The target is an RNA-binding S4 domain-containing protein from a Bacteroidota bacterium.

Target sequence: MLRKCCTILLNQYKKRQARRQLRWQDFLTQKGIGIRTRILEIQERACPFSDYVQCTLQARLRINGKTVSHWVETILGREKTFHKGDIVHIRYYPAHFKKVLVLQ

Starting nanobody, numbered sequentially along the chain: QVQLQESGGGLVQAGGSLRLSCAASGRTLSSYTVGWFRQAPGKEREFVAAIIPLFGITKYVDSVKGRFTISRDNSKNTVYLEMNSLKPEDTAVYYCGAGNPFYSSPSAPEDYDYWGQGTQVTVSS

In silico complex, binder last:
Amino acid sequence: MLRKCCTILLNQYKKRQARRQLRWQDFLTQKGIGIRTRILEIQERACPFSDYVQCTLQARLRINGKTVSHWVETILGREKTFHKGDIVHIRYYPAHFKKVLVLQ
Amino acid sequence: QVQLQESGGGLVQAGGSLRLSCAASGRTLSSYTVGWFRQAPGKEREFVAAIIPLFGITKYVDSVKGRFTISRDNSKNTVYLEMNSLKPEDTAVYYCGAGNPFYSSPSAPEDYDYWGQGTQVTVSS
Repeated sequence: MLRKCCTILLNQYKKRQARRQLRWQDFLTQKGIGIRTRILEIQERACPFSDYVQCTLQARLRINGKTVSHWVETILGREKTFHKGDIVHIRYYPAHFKKVLVLQ
Repeated sequence: QVQLQESGGGLVQAGGSLRLSCAASGRTLSSYTVGWFRQAPGKEREFVAAIIPLFGITKYVDSVKGRFTISRDNSKNTVYLEMNSLKPEDTAVYYCGAGNPFYSSPSAPEDYDYWGQGTQVTVSS
């Protein structure tokens, strides 16, 4: 039945996305560097994970000895509220800095 | 991959306290949802509490709210369950599990990938 097959493929896709996100989180937790920085701008986006929101935020990061503003992506808990101007702790990997972790 | 070992169980009088530990080896727990479940004889494994990574989000079954506290110590790769004001109804084997926070429901035991062997908690009258 087409609907049953589509459901199976959607579940496999969701599991793959969840494993990718966990692997990236583990990578940044262990190999990333941290910076305390101010949120310059923040925008919410759709998120495939129900307890979370995906956000694009603008913040200054240190890359190759220079501190420059970048738009980066992250996932935040749905119950957490962050605003422009907040100071946050961000973990990122300079060679692949477009996706980051915001720590509490 | 992740090996979990519970400890801290034992016999305690009603009203007493115990602290359970869930220590991990192989991999760090800091990126996993860690849940405590309990199973009394003849019953299914029941959700007790969970801690979700990064944001310190905790969830509890209603019957233990205000009495139990789950916490995480990443330096020891260990999650704790502080159990206060214990009741005979809390008697069970307590299990810790670890699951992917972006897929698993914290309260659904079928969504956890790794389990410990359990520790017995017995609360006498």

Structures and outcomes are computed rather than measured, with each effect based on an assessment of the predicted interface.

## Candidate 1

What does P to V at position 101, in the binder's CDR3, do?

Result: Predicted binding is weaker, so the starting design remains the parent. The proline only grazes target L22 and Y52, yet with valine the binder cannot be placed reliably. Proline's rigid ring may help shape the loop.

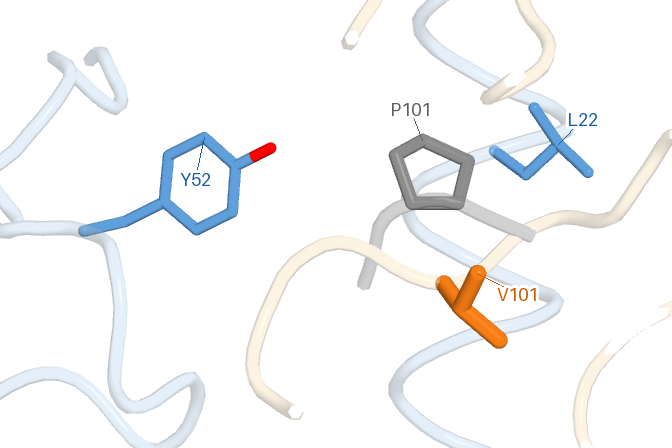
P to V at position 101, overlaid on the parent's pose, with the old side chain gray, the new one orange, and target L22 and Y52 blue. Throughout, dashed lines are the polar contacts of just the one model drawn; a bond that most other predictions lack is treated as absent in the text.

## Candidate 2

How does S to E at position 31 (CDR1) fare alongside L to F at position 54 (CDR2)?

Result: The calculation strongly disfavors the pair. In the parent, S31 hydrogen-bonds to target D26, and L54 has a backbone hydrogen bond to target Q104. The candidate has no dependable pose. Glutamate may repel D26, but the edits are not tested separately here.

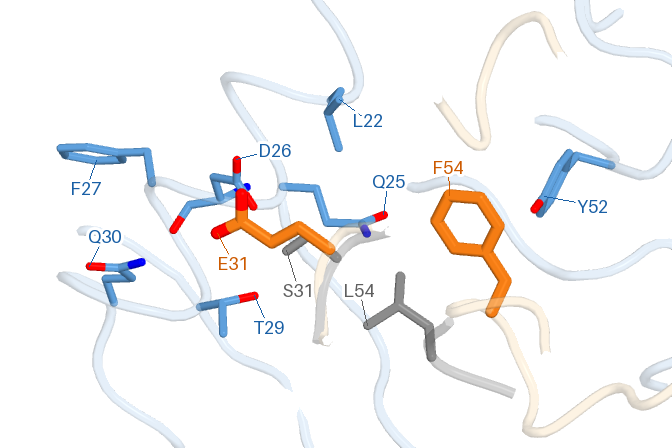
S to E at position 31 and L to F at position 54, overlaid near target Q25, D26 and Y52.

## Candidate 3

What follows from Y to I at position 32 (CDR1) with P to W at position 101?

Result: Predicted binding is weaker. Binder Y32 and, more lightly, P101 touch target L22 in the parent, while the candidate's placement is uncertain. Losing proline may again matter, though either edit could contribute.

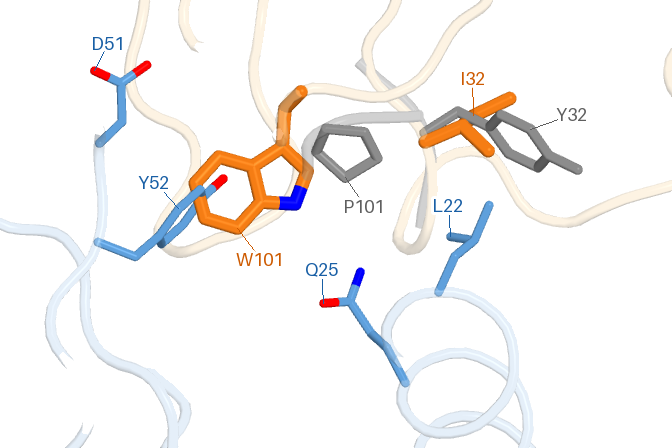
Y to I at position 32 and P to W at position 101, overlaid near target L22 and Y52.

## Candidate 4

How does CDR3 respond to Y to Q at position 103?

Result: The edit is disfavored by the calculation. Tyrosine rests against target K15, and no reliable pose emerges with glutamine. A broad ring probably suits lysine's long hydrocarbon stem better than an amide does.

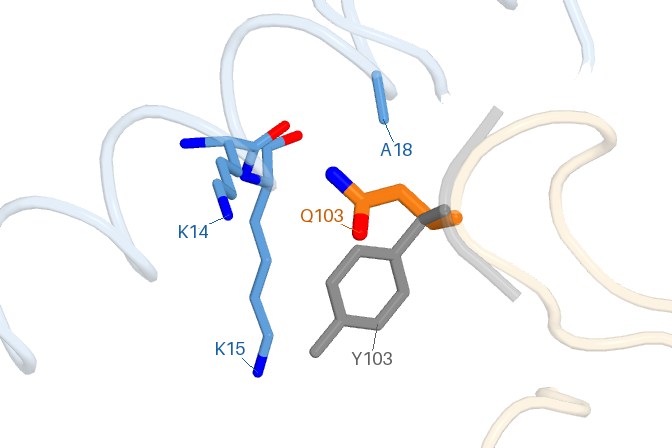
Y to Q at position 103, overlaid near target K15 and A18.

## Candidate 5

What happens with L to P at position 54 plus F to S at position 102?

Result: Predicted binding is much weaker. Binder F102, in CDR3, nestles among target A18, Q21, L22, Q25, F49 and Y52, and the edited binder finds no convincing fit. Serine probably leaves that space unfilled, while proline could distort CDR2 near target Q104.

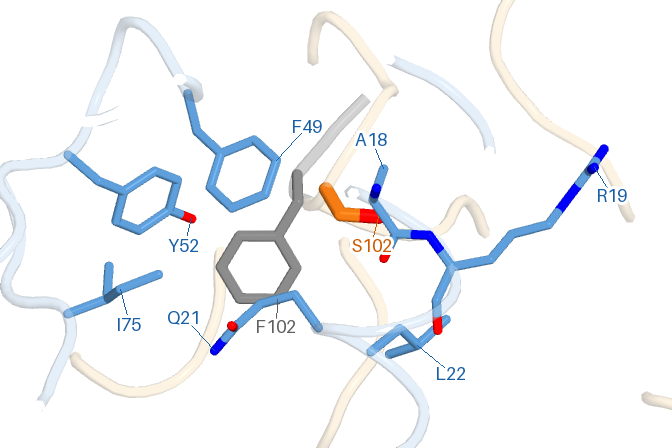
F to S at position 102, overlaid near target L22, F49 and Y52.

## Candidate 6

What is the effect of F to L at position 55, in CDR2?

Result: Predicted binding is stronger, and this becomes the parent. Phenylalanine contacts target Y52, L76, G77, K80 and Q104, whereas leucine keeps only Y52 and G77. Binder L54 gains contact with target Y52, and binder F102 loses target L22. The smaller hydrophobic side chain may let the loop settle more comfortably.

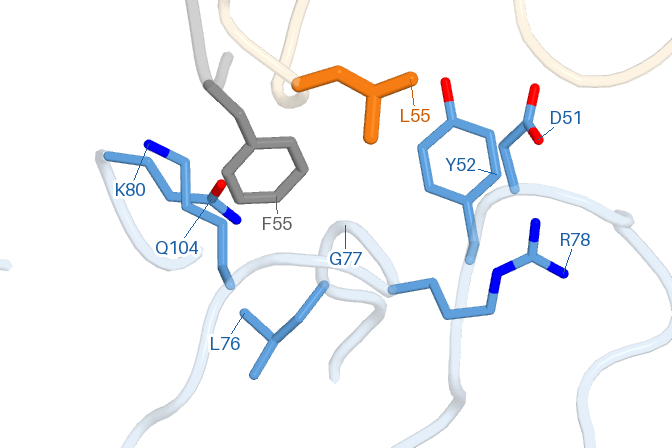
F to L at position 55, beside target Y52, G77 and Q104.

## Candidate 7

Does Y to L at position 32, with I to L at position 57 (CDR2), alter predicted binding?

Result: Predicted binding is essentially unchanged, and the parent stays. Binder L32 meets target L22 as tyrosine does, suggesting that a hydrophobic surface suffices there. Binder L57 lies against target E79, which isoleucine only brushes.

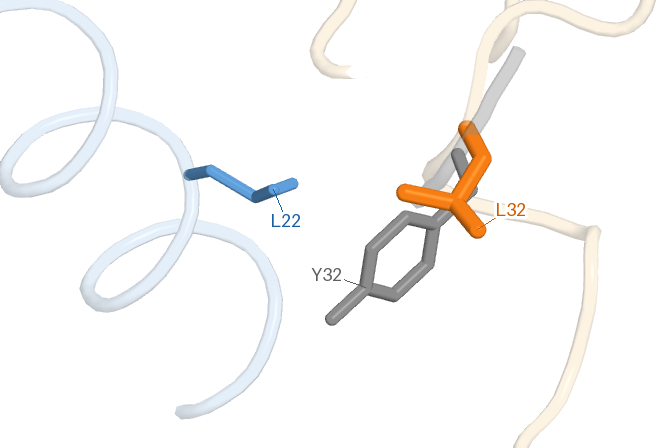
Y to L at position 32, beside target L22.

## Candidate 8

What if Y to L at position 32 accompanies L to F at position 54?

Result: The calculation has no clear preference, so neither edit is kept. Binder L32 retains target L22. Position 54 trades target Y52 for target Q25, L101 and L103, plus a hydrogen bond between its backbone and that of target Q104. This tolerance hints that glutamate is the larger problem in candidate 2, although the parents differ.

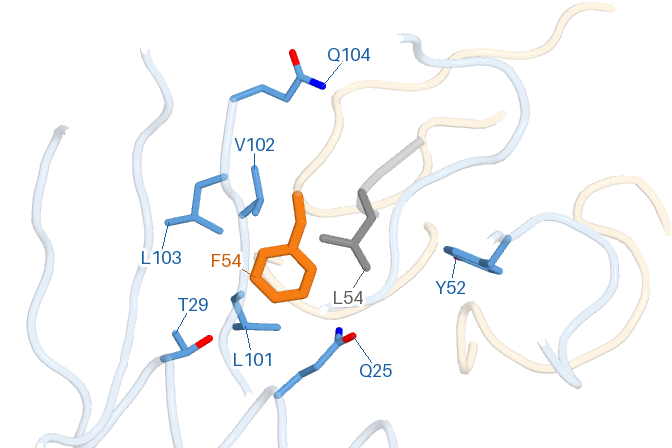
L to F at position 54, near target Q25, L101, L103 and Q104.

## Candidate 9

How does CDR1 take T to K at position 28 with S to N at position 31?

Result: Predicted binding is far weaker. Both original residues skim the target helix around D26 and T29, and the candidate's pose is unresolved. Larger side chains may crowd the helix, but such light contacts do not readily explain the loss.

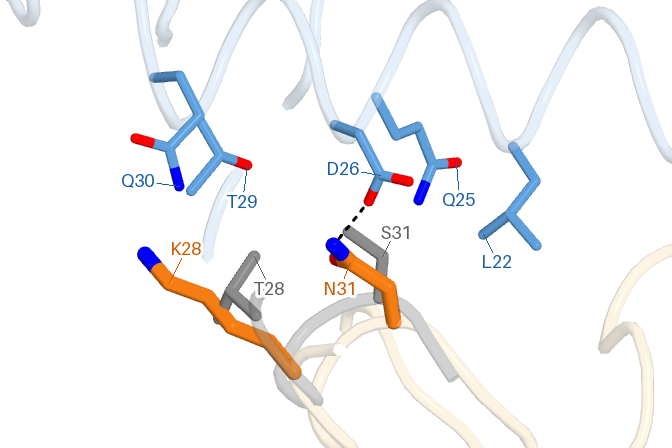
T to K at position 28 and S to N at position 31, near target D26, T29 and Q30.

## Candidate 10

What comes of P to V at position 53 with I to L at position 57, both in CDR2?

Result: The pair is strongly favored by the calculation and joins L55 in the new parent. The proline grazes target Y52, while valine makes no consistent contact. Position 57 shifts from brushing target E79 to resting on target D51, as binder I52 now also does. Binder S31 gains hydrogen bonds to target Q25 and T29, and binder L54 leaves target Y52. Removing proline may let the binder reseat, but neither edit is tested alone.

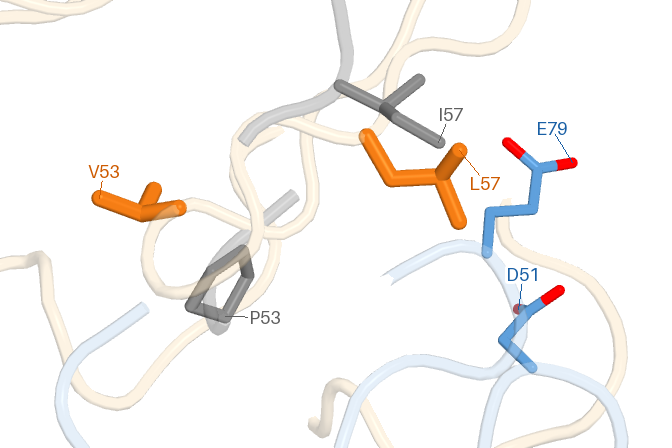
P to V at position 53 and I to L at position 57, with target D51 and E79.

## Candidate 11

Where do R to E at position 27 and S to I at position 30, both in CDR1, lead?

Result: Predicted binding becomes much weaker. Binder R27 forms a salt bridge with target D26, and binder S30 lightly touches target Q25 and T29. No trustworthy pose remains. Charge reversal plausibly turns attraction into repulsion, though isoleucine may contribute.

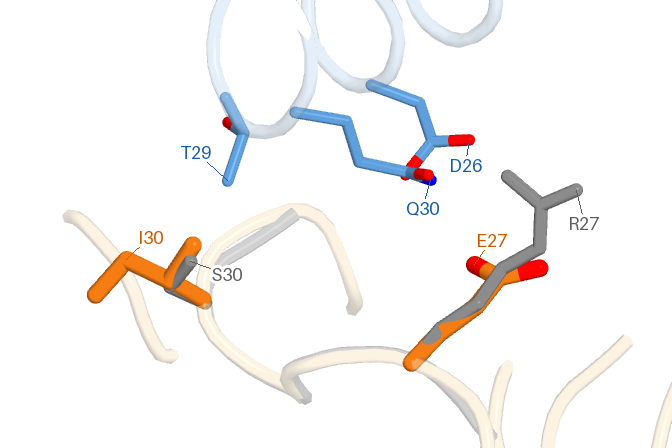
R to E at position 27 and S to I at position 30, overlaid near target D26 and T29.

## Candidate 12

What about R to K at position 27?

Result: The calculation disfavors it. Lysine keeps the salt bridge to target D26, and binder Y32 gains a hydrogen bond there. However, binder S31 loses its packing against D26, and binder K59 loses its salt bridge to target D51. Arginine's reach and shape may therefore matter beyond its charge.

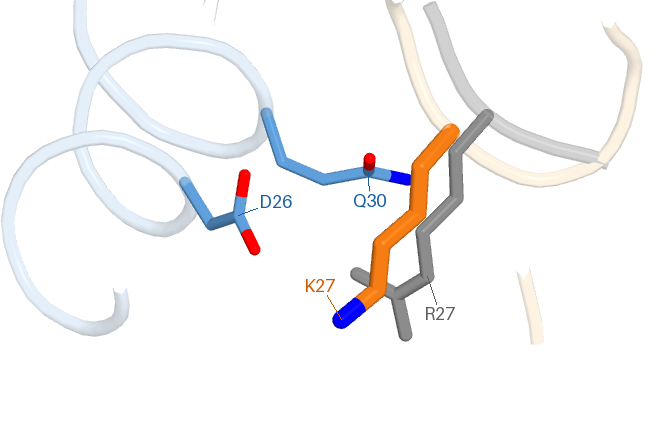
R to K at position 27, beside target D26 and Q30.

## Candidate 13

How does Y to E at position 103 compare with the parent?

Result: Predicted binding is far weaker. The parent's tyrosine lies against target K15 and A18 and hydrogen-bonds to target R19. Glutamate leaves the pose uncertain despite the positive charges nearby. As with glutamine, the missing ring is a likely cause.

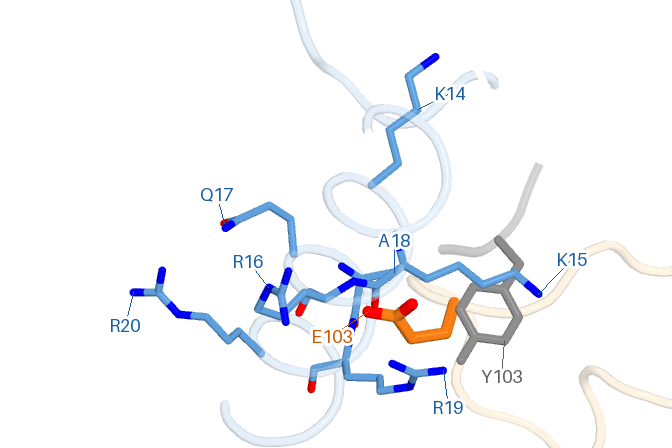
Y to E at position 103, overlaid near target K15, A18 and R19.

## Candidate 14

What does L to Y at position 55 do?

Result: It is strongly disfavored by the calculation. Tyrosine keeps target Y52 and Q104, but exchanges G77 and a backbone hydrogen bond to K80 for L76 and a hydrogen bond to the I75 backbone. Binder S31 loses its hydrogen bond to target Q25, now just touching it, and its packing against target D26. Binder I52 leaves target D51. As with phenylalanine, the ring may be too bulky for good seating.

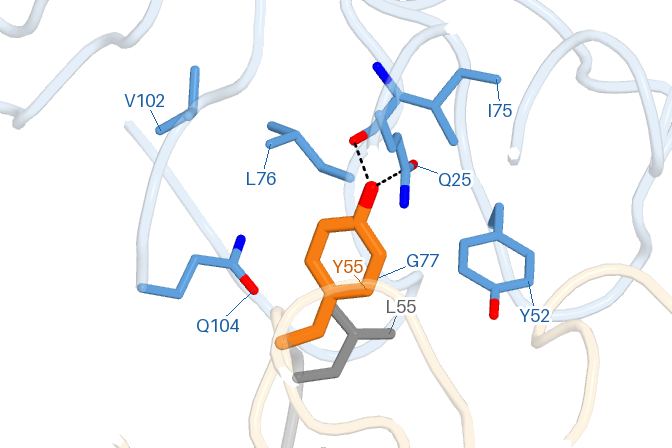
L to Y at position 55, among target Y52, I75, L76 and Q104.

## Candidate 15

How does L to D at position 55 combine with L to F at position 57?

Result: Predicted binding is much weaker. The parent's leucines cover target D51, Y52, G77 and Q104, while the candidate cannot be positioned with confidence. Burying aspartate near an acidic residue could be costly, and phenylalanine may add crowding.

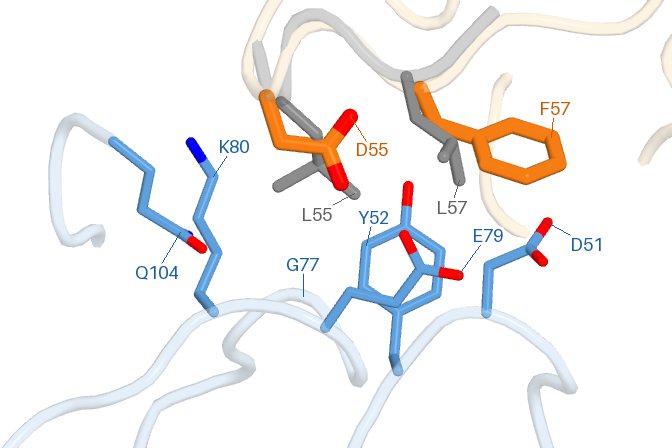
L to D at position 55 and L to F at position 57, overlaid near target D51, Y52 and G77.

## Candidate 16

What follows S to R at position 31 with I to G at position 52 (CDR2)?

Result: The calculation heavily disfavors the pair. Binder S31 hydrogen-bonds with target Q25, D26 and T29, and binder I52 leans on target D51. The candidate's pose is unclear. Arginine may not fit serine's space, while glycine removes a packing side chain, so either could be responsible.

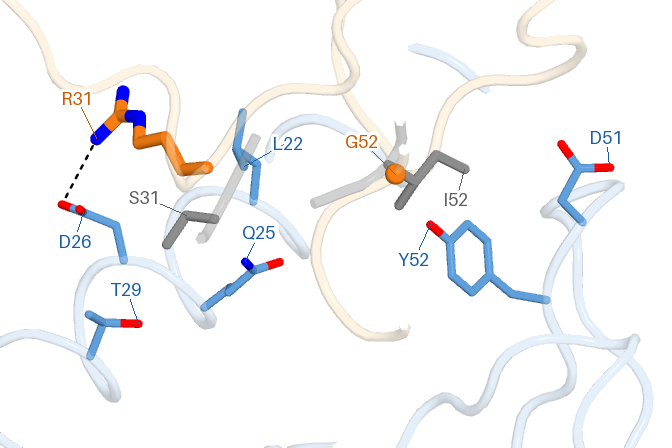
S to R at position 31 and I to G at position 52, near target D26, T29 and D51.

## Candidate 17

What is the effect of N to A at position 100, in CDR3?

Result: Predicted binding is far weaker. Asparagine hydrogen-bonds to the backbone of target A18 and sits against target A18 and L22. Alanine yields no reliable pose, probably because its methyl group cannot replace that bond or fill the same space.

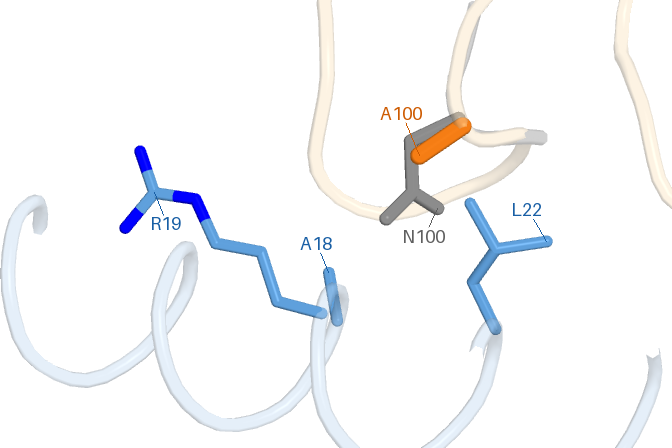
N to A at position 100, overlaid near target A18 and L22.

## What the predictions favor

The best design is candidate 10, with far stronger predicted binding than the start. It carries P to V at position 53, F to L at position 55 and I to L at position 57.

Final sequence: QVQLQESGGGLVQAGGSLRLSCAASGRTLSSYTVGWFRQAPGKEREFVAAIIVLLGLTKYVDSVKGRFTISRDNSKNTVYLEMNSLKPEDTAVYYCGAGNPFYSSPSAPEDYDYWGQGTQVTVSS

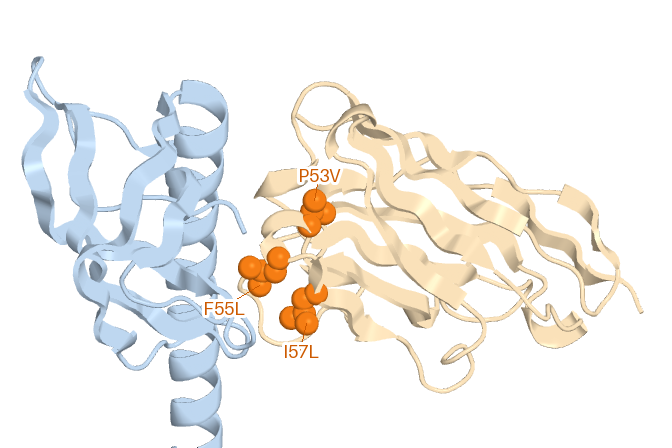
The final complex, with the target pale blue, the binder pale orange and the edited side chains as orange spheres.

Along the target's helix, the predictions favor binder R27 for the salt bridge to target D26, with a small, hydrogen-bonding S31 nearby. Binder position 32 appears to accept tyrosine or leucine against target L22. In CDR3, they favor the N100 amide, a rigid P101 and aromatic rings at 102 and 103, although the case for F102 rests on its contacts and a paired edit.

Around target D51 and Y52, they favor leucine over an aromatic ring at binder position 55, together with the V53 and L57 pair and a retained I52.

The calculations argue against bulk at binder positions 31 and 55, and against shrinking the CDR3 contact residues. Every candidate with an acidic side chain at 27, 31, 55 or 103 is strongly disfavored, though only at 103 is that edit tested alone.